# Editing a nanobody against CbiX

A proline in a helix of the cobalamin biosynthesis protein CbiX, from Betaproteobacteria, marks this binding site. It belongs to a largely nonpolar patch bordered by glutamates. Every structure and binding effect described here is a computer prediction, not a measurement.

Target sequence: MKTALILFAHGARDPEWANPMRRVQAVVRQRVTDVPVELAFLEFMTPALPECAAQLVGAGAKKVVILPMFIARGGHLKNEAPEILATLRSTYPDVEFSMSGPIGENELVIQAMATAGLELAGL

Starting nanobody: EVQLLESGGGLVQPGGSLRLSCAASGRTSSIKVMGWFRQAPGKGREFVATIVRSDGTAYYGDSVKGRFTISRDNSKNTAYLQMNSLRAEDTAVYYCAALALYRGDGGYFPLTAYWGQGTQVTVSS

In silico complex, binder last:
């Protein structure tokens, strides 16, 4: 079963906005074998999420995991995530799509942010 | 709201060719991907081909690579599927699809799939 990962972010008009997420993408790619890891955006930047899904399905992905690159579960994840999943699943019925909770709710990320925040504040 | 109008289906001999067209109307600026899917009797819907509207990048299912070509004409909001070297197993109802991502008032961004009515392609000697 070929699995792919989408790092899903909001996007911004500033092209440098995504640089931290591109760095995460690079690190993930170094740590996995034969797993495509792509960055996709809701707005302002390419590829948009449906463009990214088309690419991965076209490359033979049978399982696509979407990881929202958000600190918290805001309106986009509460209101839009179920519709996004339903649409992708109905469009590509032979592909298993899933979406995790936002990465900021992950305990490892919470601990890292706390540690980094204390260091930046000189505490 | 997007509406899709398909054309070009029909009966063809093995080894023959057909060209399908899908014209989009309505709020077409929201469309990010257009594509073709097919459903043969007794089978689930199968991905055939997609094209990214902005740059024309095309993707194909394994069963059609090298035989089918998807293209688009953005001035007509139309996607085309050129089907060559047709085989009996290509017999199916072919559906055009458009995946649209709206920017609504208030920041709501639904991803919506729009589907055509389907056009029958029959490959038979």
């Amino acid at each position: 079963m070929k699995t792919a990962l989408i790092l899903f972010a909001h996007g911004a008009r500033d092209p440098e906005w995504a640089n931290p997420m591109r760095r995460v993408q690079a690190v993930v790619r170094q740590r996995v074998t034969d797993v495509p890891v792509e960055l996709a955006f809701l707005e302002f930047m390419t590829p948009a999420l449906p463009e990214c899904a088309a690419q991965l399905v076209g490359a033979g992905a049978k399982k696509v995991v979407i990881l929202p690159m958000f600190i918290a579960r805001g309106g986009h994840l509460k209101n839009e995530a179920p519709e996004i999943l339903a649409t992708l699943r109905s469009t590509y019925p032979d592909v298993e799509f899933s979406m995790s909770g936002p990465i900021g709710e992950n305990e490892l990320v919470i601990q890292a942010m706390a540690t980094a925040g204390l260091e930046l504040a000189g505490l | 709201e997007v509406q899709l109008l398909e054309s070009g289906g029909g009966l063809v001999q093995p080894g023959g060719s057909l060209r399908l067209s899908c014209a989009a109307s309505g709020r077409t600026s929201s469309i990010k991907v257009m594509g073709w899917f097919r459903q043969a009797p007794g089978k689930g819907r199968e991905f055939v081909a997609t094209i990214v509207r902005s740059d024309g990048t095309a993707y194909y299912g394994d069963s059609v690579k090298g035989r089918f070509t998807i293209s688009r004409d953005n001035s007509k909001n139309t996607a085309y599927l050129q089907m060559n070297s047709l085989r009996a197993e290509d017999t199916a109802v072919y559906y055009c699809a458009a995946l649209a991502l709206y920017r609504g008032d208030g920041g709501y961004f639904p991803l919506t799939a729009y589907w055509g009515q389907g056009t029958q392609v029959t490959v038979s000697s």

Numbering runs sequentially along each chain, not by an antibody scheme. The binder's CDR1 and CDR3 loops meet over that proline, target Pro50, while CDR2 lies along the same helix. Each step edits the baseline, the best design so far.

Step 1. Val33Trp+Tyr108His+Phe109Leu alters CDR1 and CDR3. Val33 rests on target Pro50, Glu51 and Ala54, Tyr108 hydrogen-bonds to target Glu83, and Phe109 lies against target Leu42, Glu43 and His76. Predicted affinity is far lower. No reliable binding pose emerges, so crowding by tryptophan and loss of the phenyl ring are only possible explanations.

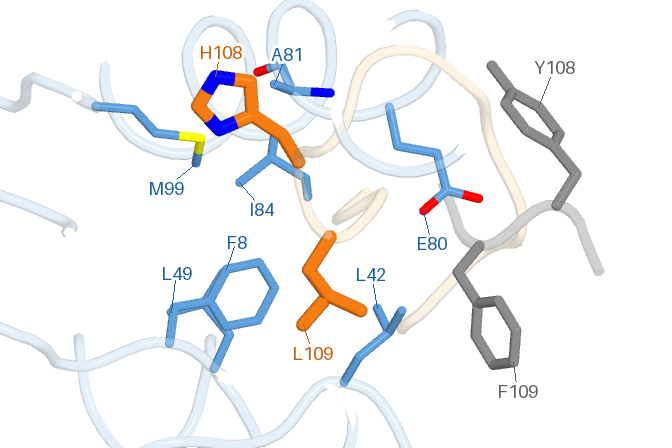
Phe109Leu and Tyr108His overlaid on the baseline pose, with old side chains gray, new ones orange and target residues, including Leu42, Glu80 and Ile84, blue. Dashes in these pictures mark polar contacts in a single prediction; only those that persist from model to model count as bonds in the text.

Step 2. Leu101Met+Gly107His+Phe109Leu stays within CDR3, where Leu101 and Phe109 share target Leu42 and Gly107 grazes target His76 and Glu80. The variant is a much poorer predicted binder. Its placement is uncertain, and although Phe109Leu recurs, it is not tested alone.

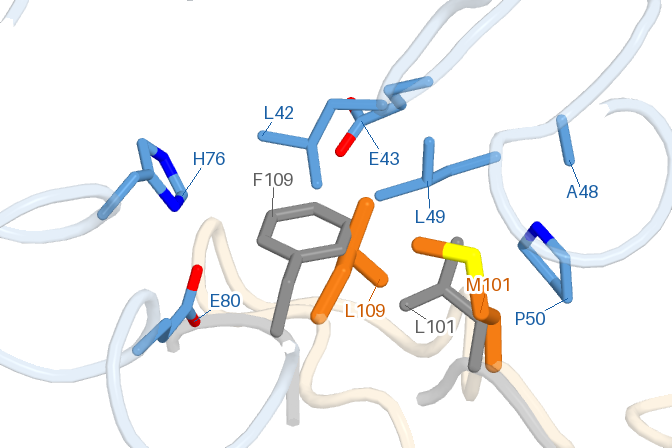
Phe109Leu and Leu101Met near target Leu42, Glu43 and His76.

Step 3. Leu99Val+Tyr108Asp+Thr112Leu also edits CDR3. Leu99 spans target Pro50 and Thr91, Tyr108 meets target Glu80 and Glu83, and Thr112 brushes target Thr87. Predicted affinity falls sharply. The complex is unresolved, but aspartate may be repelled by the glutamates, and valine may be too short to replace leucine.

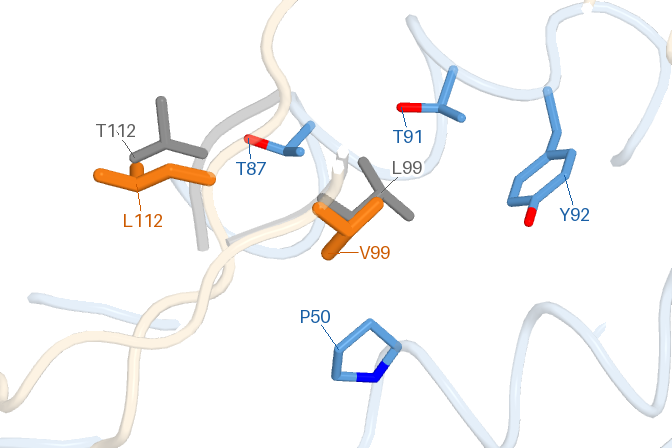
Leu99Val and Thr112Leu overlaid on the baseline pose near target Pro50, Thr87 and Thr91.

Step 4. Lys32Tyr+Leu99Ile+Arg103Tyr replaces a CDR1 lysine lying on target Ala48 and Pro50, the leucine beside that proline, and a CDR3 arginine salt-bridged to target Glu43. The result is a far poorer predicted binder, with no dependable pose. Losing the charge pair or moving the branch point at position 99 could be responsible, though the edits cannot be judged separately.

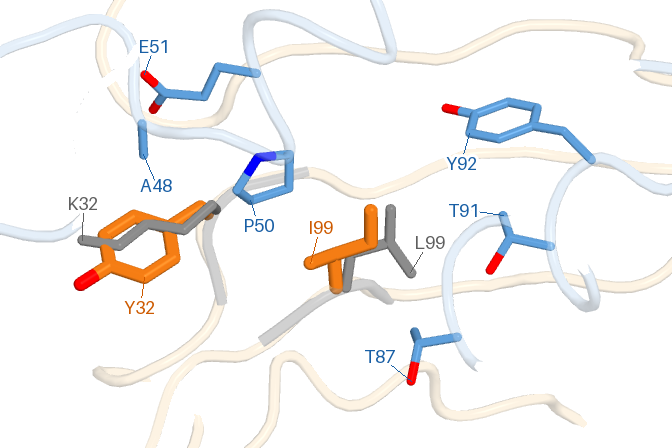
Leu99Ile and Lys32Tyr overlaid on the baseline pose near target Ala48, Pro50 and Thr91.

Step 5. Leu101Arg+Tyr108Asn+Phe109Asp changes CDR3 residues that together cover target Leu42, Glu43, His76 and Glu80. Predicted affinity is much lower, and no clear binding mode appears. Charged groups are probably poor partners for nonpolar Leu42, and aspartate would also face acidic neighbours.

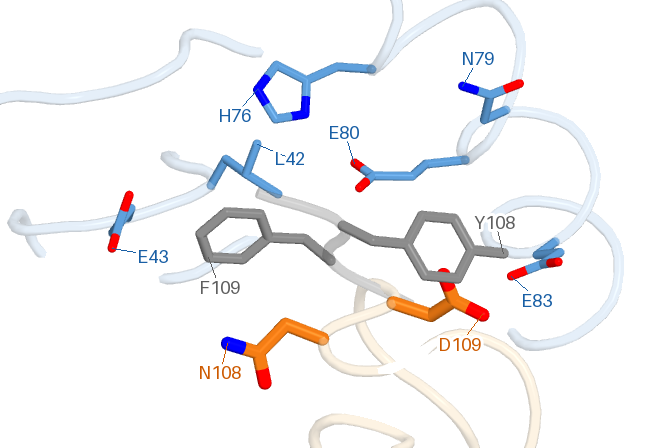
Phe109Asp and Tyr108Asn overlaid on the baseline pose near target Leu42, Glu43, Glu80 and Glu83.

Step 6. Tyr59Lys replaces a CDR2 ring lying along target Ala54, Gln55 and Gly58. This edit alone makes a far poorer predicted binder, whose position is uncertain. Alanine and glycine leave a flat stretch of helix, which a broad ring plausibly covers better than a flexible, charged chain.

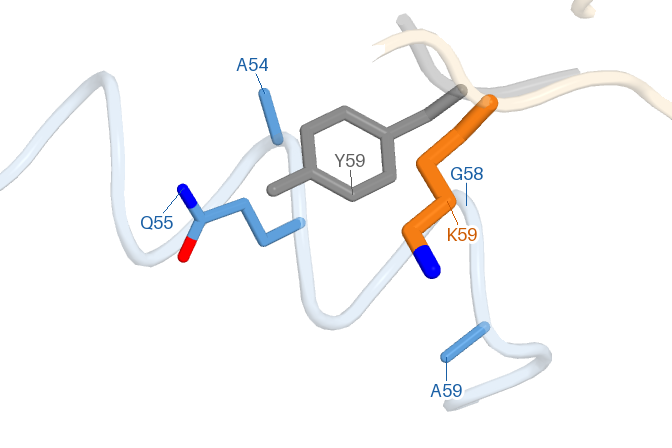
Tyr59Lys beside target Ala54, Gln55 and Gly58.

Step 7. Ser54Asn+Leu99Glu+Phe109Val edits a CDR2 serine that skims target Glu51, along with the CDR3 residues covering target Pro50 and Leu42. Predicted affinity drops steeply. No trustworthy pose is available, but burying a charge at position 99 and shrinking position 109 are both likely costs.

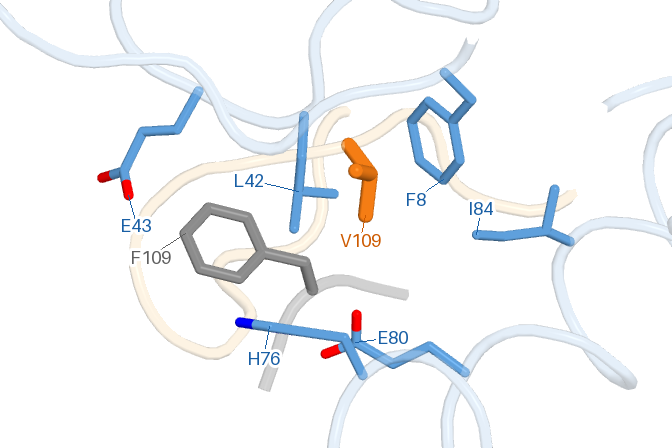
Phe109Val overlaid on the baseline pose near target Leu42, Glu43 and His76.

Step 8. Thr50Asp changes a CDR2 residue in marginal contact with target Ala54 and Tyr92. The variant is a much poorer predicted binder and cannot be placed with confidence. Even a lightly touching position may be sheltered from water, making an unpaired charge expensive.

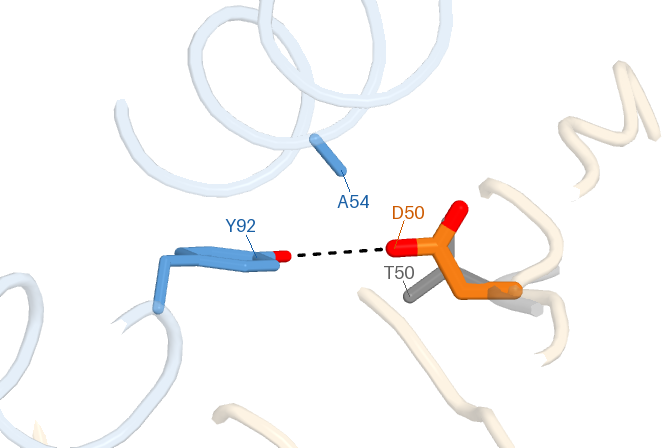
Thr50Asp near target Ala54 and Tyr92.

Step 9. Ala113Ser adds a hydroxyl to a CDR3 residue that only just reaches target Thr87 and Thr91. Predicted affinity is far lower, with no settled pose. The sparse contacts do not explain so large an effect.

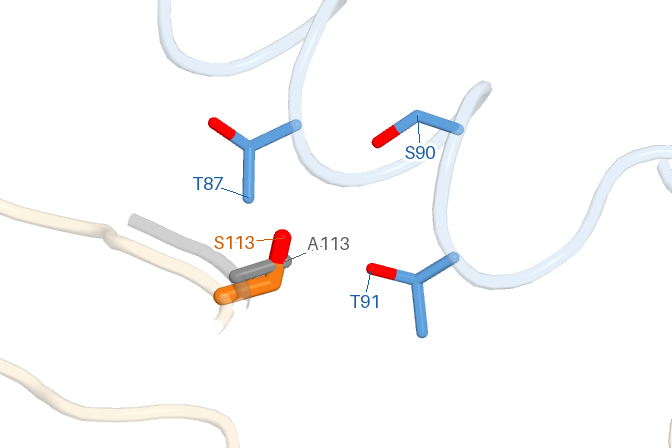
Ala113Ser near target Thr87, Ser90 and Thr91.

Step 10. Val33Ile+Gly107Lys+Leu111Met edits the valine on target Pro50, the glycine near target His76, and a CDR3 leucine nestled among target Pro50, Ile84, Thr87 and Leu88. This gives a far poorer predicted binder of uncertain geometry. The packing around the proline may be sensitive to shape, or the loop may need glycine's flexibility.

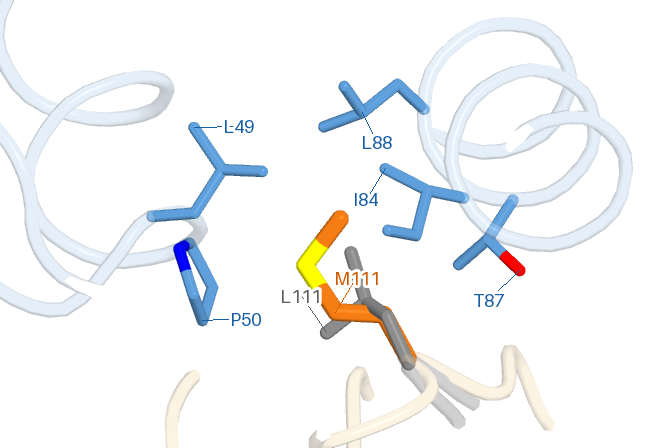
Leu111Met among target Pro50, Ile84, Thr87 and Leu88.

Step 11. Tyr108Arg+Phe109Tyr changes the CDR3 pair facing target Glu80 and Glu83 on one side and Leu42, Glu43 and His76 on the other. Predicted affinity is higher, and the variant becomes the baseline. Arg108 forms a salt bridge with Glu83. Tyr109 keeps the backbone hydrogen bond to Glu80, reaches target His10 and adds a hydrogen bond to Glu43. Complementing the acids while retaining a ring at 109 probably helps, though neither edit can be credited alone.

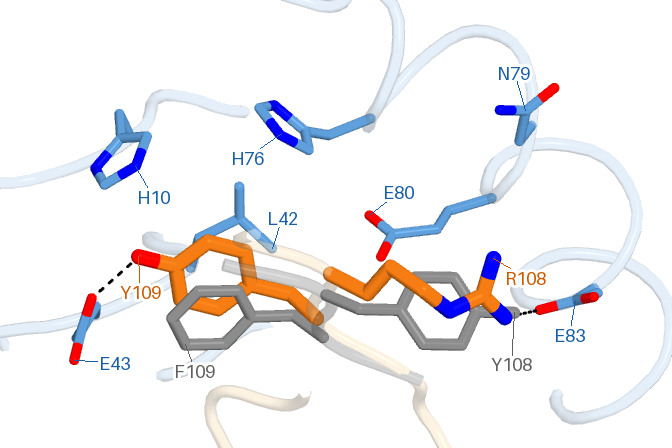
Phe109Tyr and Tyr108Arg with target His10, Glu43, Glu80 and Glu83.

Step 12. Leu111Phe enlarges the side chain seated among target Pro50, Ile84, Thr87 and Leu88. Against the new baseline, predicted affinity is much lower. Phenylalanine keeps those neighbours and the backbone hydrogen bond to Thr87. Elsewhere, binder Phe47 shifts from target Val57 to Tyr92, and binder Tyr59 loses target Ala54. The larger ring may disturb how the nanobody sits, so keeping the same neighbours need not mean fitting equally well.

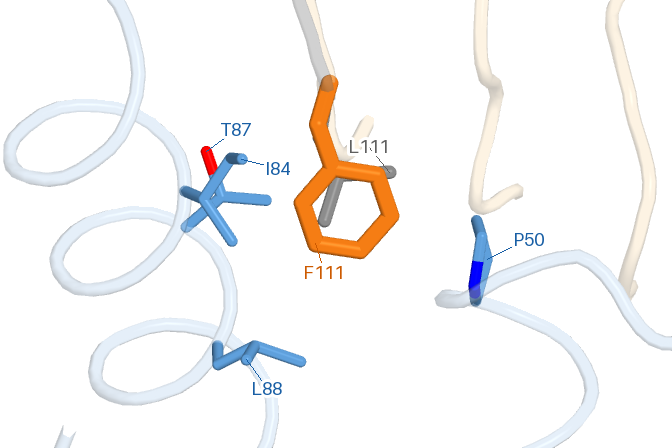
Leu111Phe among target Pro50, Ile84, Thr87 and Leu88.

Step 13. Lys32Tyr+Val52Leu+Gly106Ser edits each CDR. In the baseline, Lys32 touches target Ala48, Pro50 and Glu51, Val52 leans on that glutamate, and Gly106 makes a backbone hydrogen bond to target His76. The variant is a better predicted binder, and all three edits carry forward. Tyr32 and Leu52 keep their partners, while Ser106 has no lasting contact. Binder Arg53 and Ser54 gain hydrogen bonds to Glu51, although packing on target Val57 and Ala54 is lost. The bulkier side chains may settle CDR2 against Glu51. Lys32Tyr also appears in step 4, so a rejected combination need not rule out each of its edits.

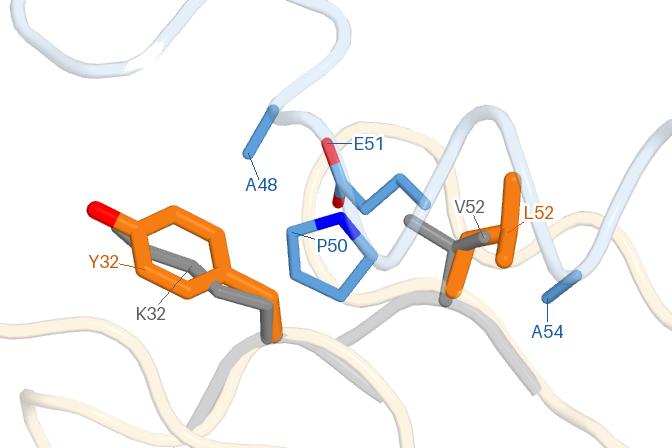
Lys32Tyr and Val52Leu beside target Ala48, Pro50 and Glu51.

Step 14. Tyr32Gly+Ser54Asp+Arg108Pro replaces the ring over target Pro50, the serine hydrogen-bonded to target Glu51 and the arginine paired with target Glu83. Predicted affinity is far lower, and no convincing pose remains. Each edit could contribute: glycine removes packing, aspartate faces a like charge, and proline gives up the salt bridge while constraining the backbone.

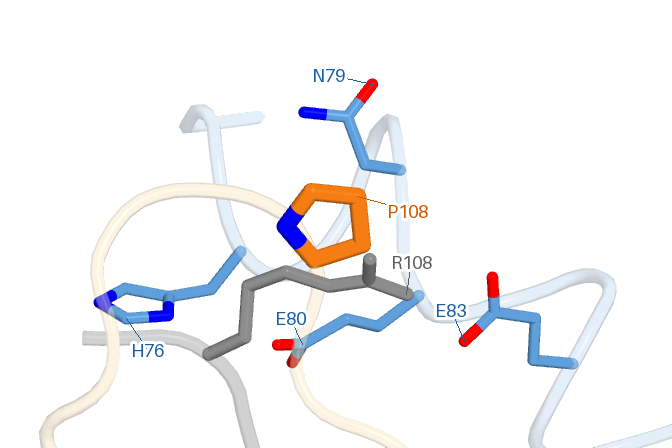
Arg108Pro overlaid on the baseline pose near target Asn79, Glu80 and Glu83.

Step 15. Pro110Lys changes a CDR3 residue in glancing contact with target Glu80 and Glu83. A better predicted binder results, and the edit is kept. Lys110 itself makes no persistent contact. However, binder Arg108 now touches target Asn79 and hydrogen-bonds to its backbone, and binder Leu99 reaches target Tyr92, while framework Phe37 loses target Thr91. The benefit may be indirect, through a freer loop or added positive charge near the acids.

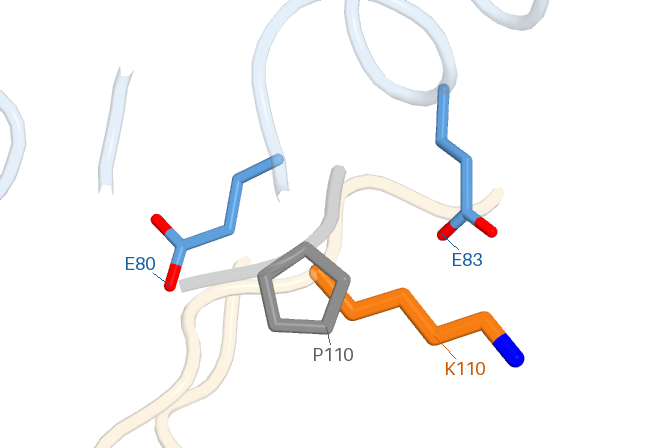
Pro110Lys near target Glu80 and Glu83.

The best design overall carries Lys32Tyr+Val52Leu+Gly106Ser+Tyr108Arg+Phe109Tyr+Pro110Lys. Its predicted affinity is far higher than the starting nanobody's, and its interface is modelled with confidence.

Final nanobody: EVQLLESGGGLVQPGGSLRLSCAASGRTSSIYVMGWFRQAPGKGREFVATILRSDGTAYYGDSVKGRFTISRDNSKNTAYLQMNSLRAEDTAVYYCAALALYRGDSGRYKLTAYWGQGTQVTVSS

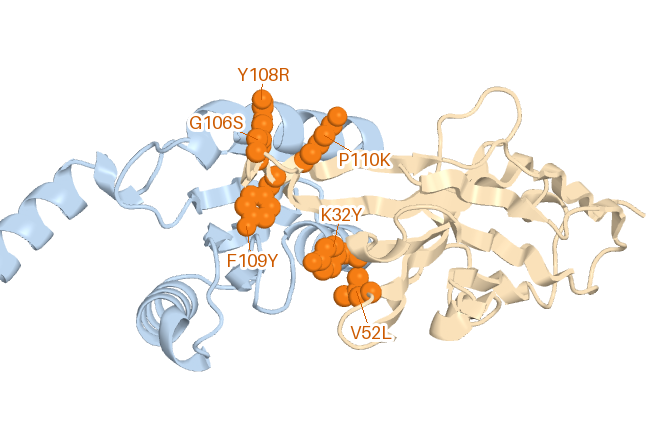
The final complex, with the target pale blue, the binder pale orange and side chains that differ from the start as orange spheres.

For this target, the predictions favor a closely fitted nonpolar centre. Binder Val33, Leu99, Leu101 and Leu111 gather around target Pro50, with Tyr32 alongside and the ring of Tyr59 farther along the helix. Framework Phe37, Phe47 and Trp115 extend the packing.

Around that centre, they favor partners for the target's glutamates: binder Arg103 and Tyr109 for Glu43, Arg108 for Glu83, and Ser54 with the CDR2 backbone for Glu51. Lysine is preferred to proline at binder position 110.

Single edits to the binder argue against phenylalanine at 111, lysine at 59, aspartate at 50 and serine at 113. Combined edits suggest, less firmly, that predicted affinity also suffers when position 109 loses its ring, Leu99 is replaced, or acidic side chains face the target's glutamates.